# Tuning a minibinder against an Alcaligenaceae glycosyltransferase

Target glycosyltransferase, possibly a single domain: LLDGGARPESVATIHSPIVLPQVREGACVRRELGLPPDALVVGCVAVMRAEKGHGDLIDAFHQVSVRYPSAHLVLVGDGMPLFDQLRAKASALGLADRVHFTGRRQDIGNVLTALDVFALPTHREALGTVFIEAAAMGVPVIGTEVGGVPETMQPGVTGLLVPPRDPAALAAALETLLADPAMRRRMGDAGRERIRGQGLFSAERTAGLVEDAYTHWLAELRRPARAG

Starting minibinder, 87 residues: SNPDKNFSTLELVIVFNQLLRRIARAEGLGLEEVSEEEFEEVFNFFIRFLKEQGIPFSSKESLYEAIRQMFEDILYFGEEAFPMFFN

The starting site had two parts. Binder helices 1 and 2 lay against a target helix bearing Val210, Tyr214 and Trp217. Helix 3 met target loops around Val47, Asp78 and Leu127, while the binder's tail reached target Ile108 and Glu133. All structures and outcomes here were computed, not measured.

## Trial 1: Glu27Gln and Met70Glu

Applied to the starting design, Glu27Gln and Met70Glu were predicted to be binding-neutral. In helix 3, Met70 had rested against target Leu127; glutamate instead hydrogen-bonded to target Gly128 and Thr129, perhaps an even trade of hydrophobic contact for polar bonds. Binder position 27, in helix 1, made no lasting contact either way. Neither change was kept.

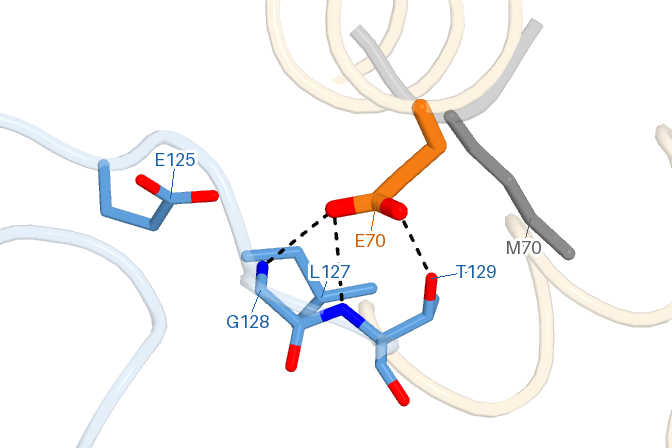
Met70Glu, with the old side chain in gray, the new in orange, and target Glu125, Leu127, Gly128 and Thr129 in blue. These views use one predicted model apiece and draw its polar contacts as dashes; a bond that most other predictions lack is treated as absent in the text.

## Trial 2: Ala26Asn and Glu27Asp

With Ala26Asn and Glu27Asp in helix 1, the binder was expected to track the running best closely. Asn26 reached target Glu211 with a hydrogen bond unavailable to alanine, while Asp27 stayed unengaged. Binder Glu41 lost its bond to target Tyr214, possibly cancelling the gain. Both changes were dropped.

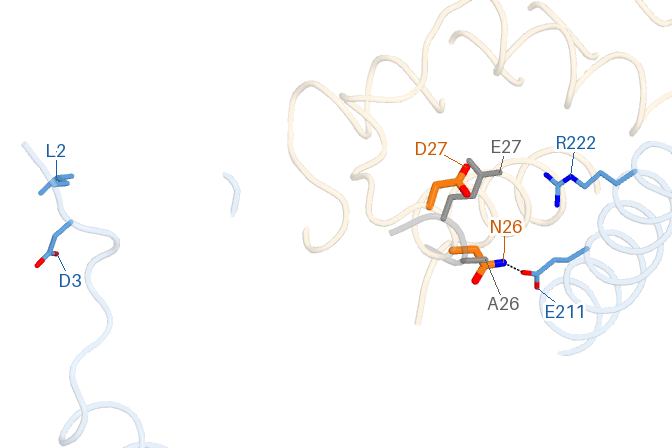
Ala26Asn and Glu27Asp, shown with target Glu211 and Arg222.

## Trial 3: Gln69Lys

The modelled interaction between the target and the Gln69Lys variant suffered. From helix 3, Gln69 had hydrogen-bonded to target Glu125 and the backbone of Ala126 and Leu127. Lysine's side chain cannot accept hydrogen bonds, which may have mattered, but the variant could not be placed reliably. Glutamine stayed.

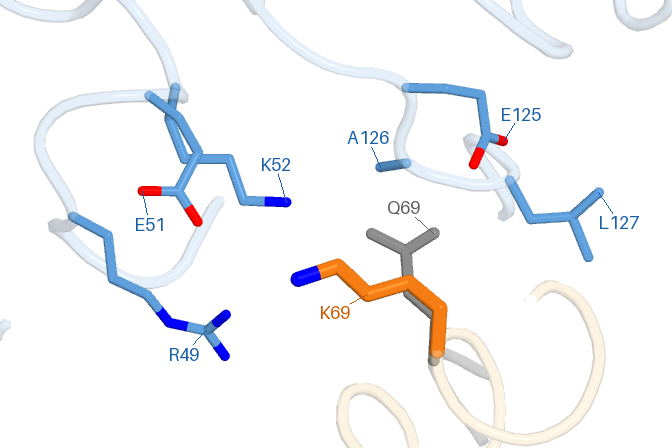
Gln69Lys, shown with target Lys52, Glu125, Ala126 and Leu127.

## Trial 4: Arg48Gln

Applied to the running best, Arg48Gln made little difference to predicted binding. In helix 2, arginine had only grazed target Trp217, and glutamine found no consistent partner, so little seemed at stake. Arginine was retained.

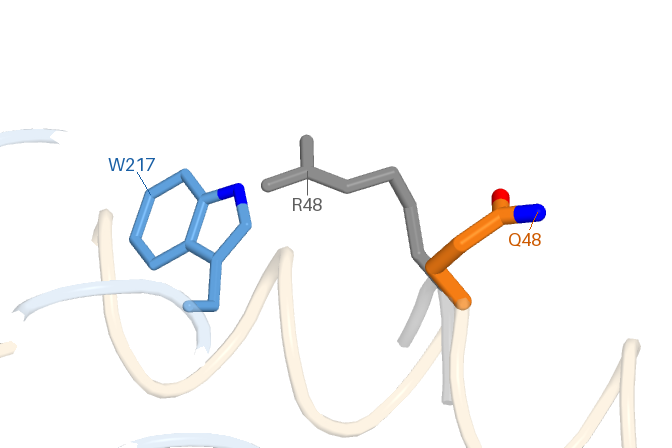
Arg48Gln, shown with target Trp217.

## Trial 5: Tyr76Arg

With Tyr76Arg included, the binder was expected to fall far short of the running best. In helix 3, Tyr76 had nestled against target Val47 and Arg104 and hydrogen-bonded to Asp78. The variant had no dependable placement, though losing the ring and bringing positive charge near Arg104 were plausible costs. Tyrosine stayed.

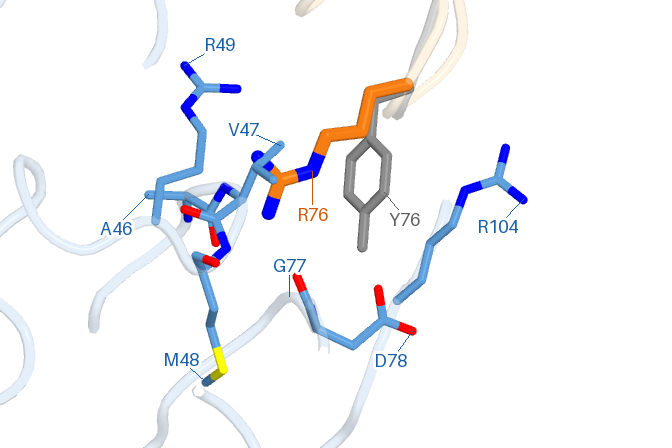
Tyr76Arg laid onto the earlier design's pose, with target Val47, Arg49, Asp78 and Arg104.

## Trial 6: Gln69Glu

The computed interaction with the target benefited from Gln69Glu. Glutamate kept the hydrogen bonds to the target backbone at Ala126 and Leu127 and added one at Gly128. Consecutive backbone NH groups can cradle a carboxylate, which apparently outweighed the like charge of nearby target Glu125 and would also explain lysine's poor showing. This became the running best.

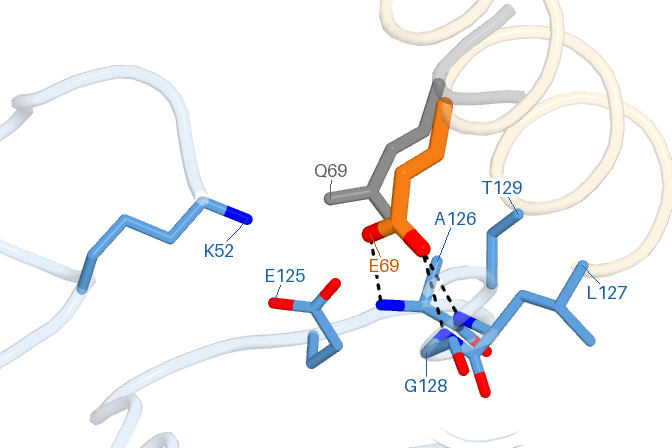
Gln69Glu, shown with target Glu125, Ala126, Leu127 and Gly128.

## Trial 7: Glu65Ile and Ala66Val

Together, Glu65Ile and Ala66Val were binding-neutral in the prediction. In helix 3, position 65 still only brushed target Ala126, while the larger Val66 extended its contact from Ala126 to Leu127. Binder Val13 and Phe46 lost contact with target Leu127 and Val210, respectively, suggesting that packing was merely redistributed. Neither change was kept.

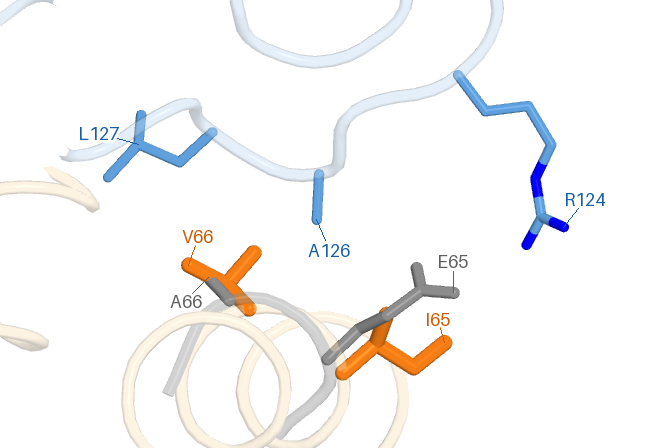
Glu65Ile and Ala66Val, shown with target Arg124, Ala126 and Leu127.

## Trial 8: Glu38Leu and Met70Gln

Carrying Glu38Leu and Met70Gln, the binder was predicted to outbind the running best. In helix 2, Leu38 lightly touched target Tyr214, where glutamate had made no lasting contact. Gln70 sat against target Thr129, as methionine had in the running best. The binder's tail gained contacts with target Gln106 and Ile108, including a backbone hydrogen bond, and gave up some with Thr129 and Ile132. Neither change could be credited alone, and both were carried forward.

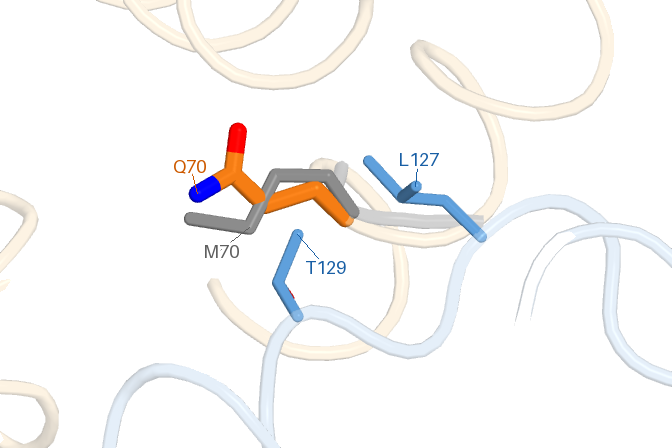
Met70Gln, shown with target Leu127 and Thr129.

## Trial 9: Asn87Asp

The predicted interaction weakened with Asn87Asp. The binder's last residue, previously unengaged, now touched target Val19. Other contacts formed too, but binder Ala81 let go of target Gln106 and Ile108, and binder Glu65 lost a salt bridge to target Arg124. The added charge may have unsettled the tail. Asparagine stayed.

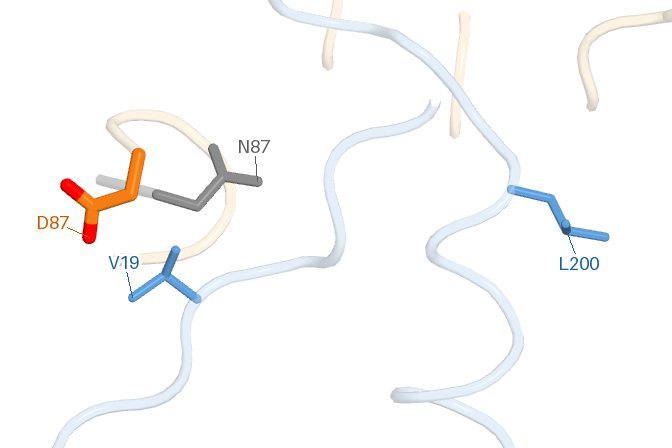
Asn87Asp, shown with target Val19 and Leu200.

## Trial 10: Ala26Glu

Applied to the running best, Ala26Glu strongly favored predicted binding. Alanine had lacked a steady partner and glutamate only skimmed target Tyr214, so local contacts did not explain the gain. The binder shifted, however: its Asp4, Asn6 and Phe7 engaged target Arg205, while its Val15 and Leu19 shed some packing. The benefit may have come from this new seating. The change was kept.

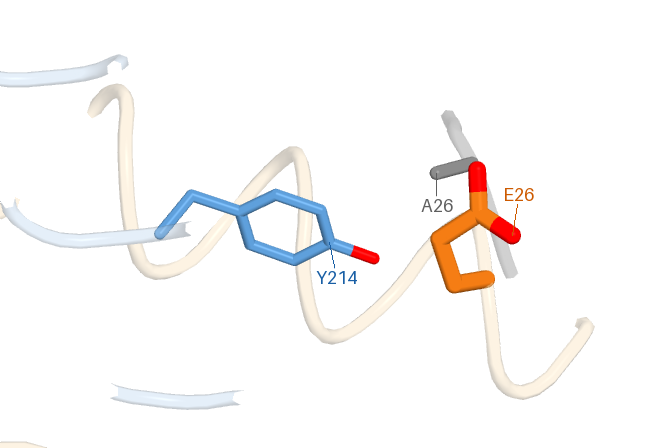
Ala26Glu, shown with target Tyr214.

## Trial 11: Glu26Tyr

With Glu26Tyr, the binder was expected to underperform the running best by a wide margin. The ring lay against target Trp217, Leu218 and Leu221, much more contact than glutamate had made. Yet binder Ser8 and Glu11 lost hydrogen bonds to the target backbone, and binder Glu41 left Trp217. Accommodating the ring may have disturbed the wider fit. Glutamate stayed.

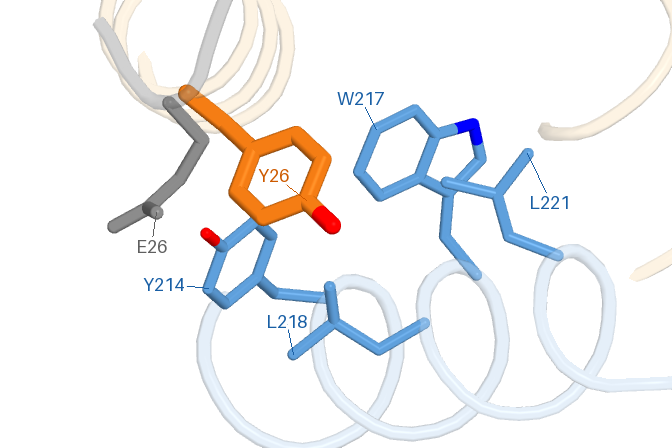
Glu26Tyr, shown with target Tyr214, Trp217, Leu218 and Leu221.

## Trial 12: Gln53His

The modelled interaction was essentially unaffected by Gln53His. In helix 2, histidine preserved glutamine's hydrogen bond to target His216 and added some packing against it, suggesting that either polar side chain could serve. The change was not kept.

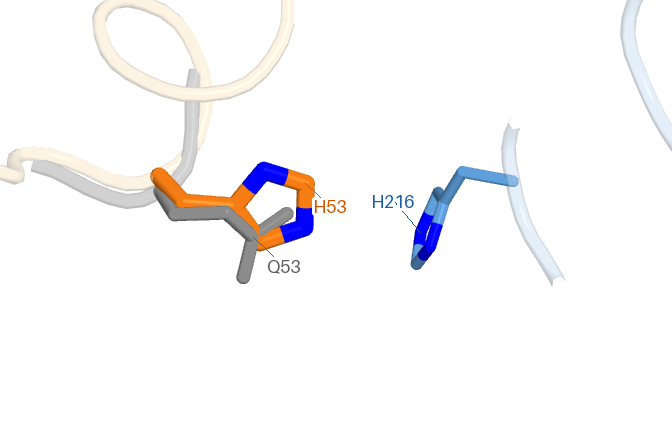
Gln53His, shown with target His216.

## Trial 13: Glu26Trp

Applied to the running best, Glu26Trp heavily disfavored predicted binding. Tryptophan replaced the light touch on target Tyr214 with packing against Trp217 and Leu218. Binder Glu41 and Val42 lost Trp217, and binder Gln53 lost its bond to target His216. As with tyrosine, a bulky ring seemed to compete with helix 2 for Trp217. Glutamate was retained.

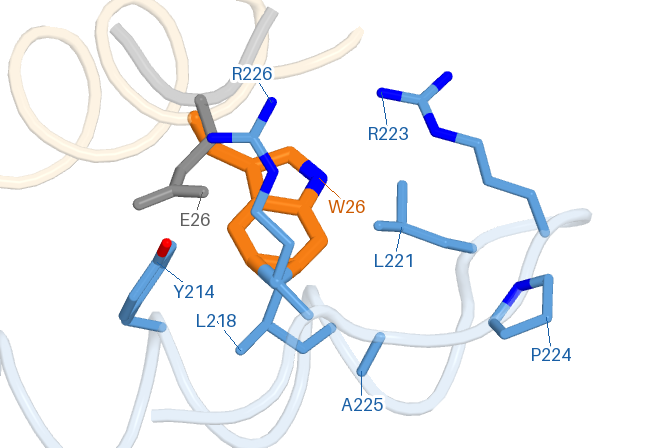
Glu26Trp, shown with target Tyr214, Leu218 and Leu221.

## Trial 14: Phe77Ile

With Phe77Ile, the binder was predicted to trail far behind the running best. In helix 3, isoleucine met the same target residues as phenylalanine, Val45, Ala46 and Ile108, and added a backbone bond to Arg105. But neighboring binder Tyr76 lost its contact with target Gly77 and traded its hydrogen bonds to Asp78 for a backbone-only link. The smaller, branched side chain may have pulled Tyr76 out of position. Phenylalanine stayed.

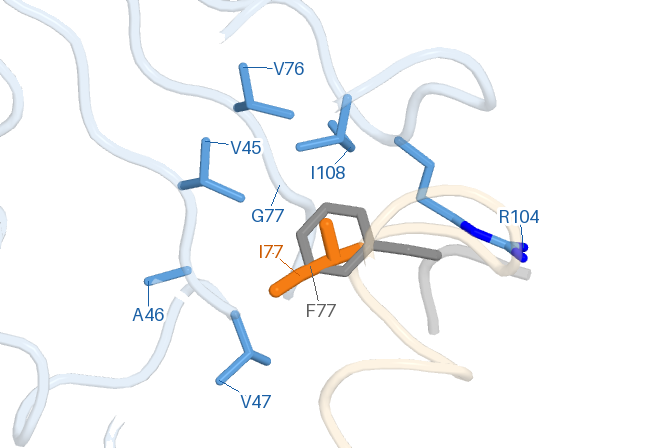
Phe77Ile, shown with target Val45, Ala46, Gly77 and Ile108.

## Trial 15: Glu65Trp

The computed interaction between the target and the Glu65Trp variant was about unchanged. Like glutamate, tryptophan only grazed target Ala126, suggesting that this position lay at the interface's edge. The change was dropped.

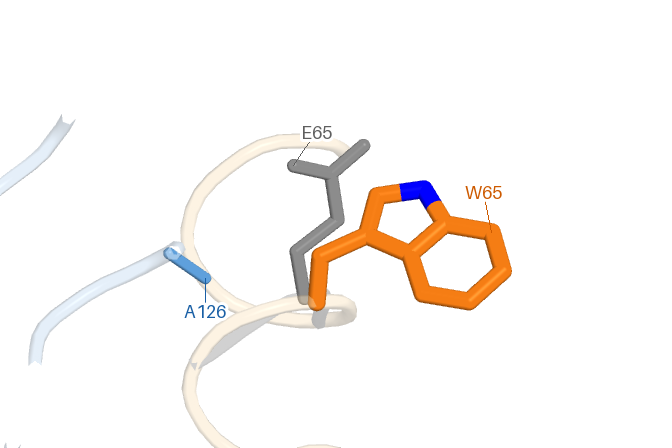
Glu65Trp, shown with target Ala126.

## The final design

The overall best combined Ala26Glu, Glu38Leu, Gln69Glu and Met70Gln. Its interface was modelled with confidence, and its predicted binding far exceeded the starting design's.

Final sequence: SNPDKNFSTLELVIVFNQLLRRIAREEGLGLEEVSEELFEEVFNFFIRFLKEQGIPFSSKESLYEAIREQFEDILYFGEEAFPMFFN

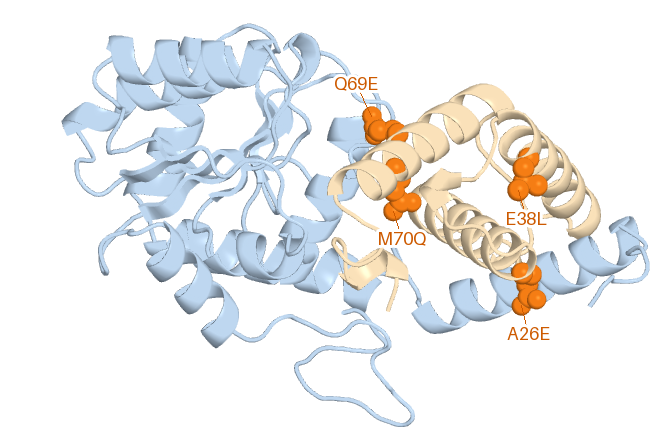
The final complex, with the target in pale blue, the binder in pale orange, and side chains that differ from the start as orange spheres.

## What this target wants from a binder

At the target's loops, the predictions favored binder Tyr76 for its ring and hydrogen bonds, aromatic Phe77 beside it, and a carboxylate at position 69 facing the target backbone from Ala126 to Gly128. Binder Leu38 and Gln70 were favored as a pair.

Along the target helix, binder Val15, Leu19, Ile23, Phe45 and Phe49 supplied hydrophobic packing, and Glu11 and Arg22 formed salt bridges, though none of these was varied. Glutamate was strongly preferred at binder position 26 despite scant contact, while positions 53 and 65 tolerated the changes tried.

The predictions argued against large rings at binder position 26, lysine at 69, arginine at 76, isoleucine at 77 and aspartate at 87. They favored judging each change by the whole interface, since extra contact at one residue often came with losses elsewhere.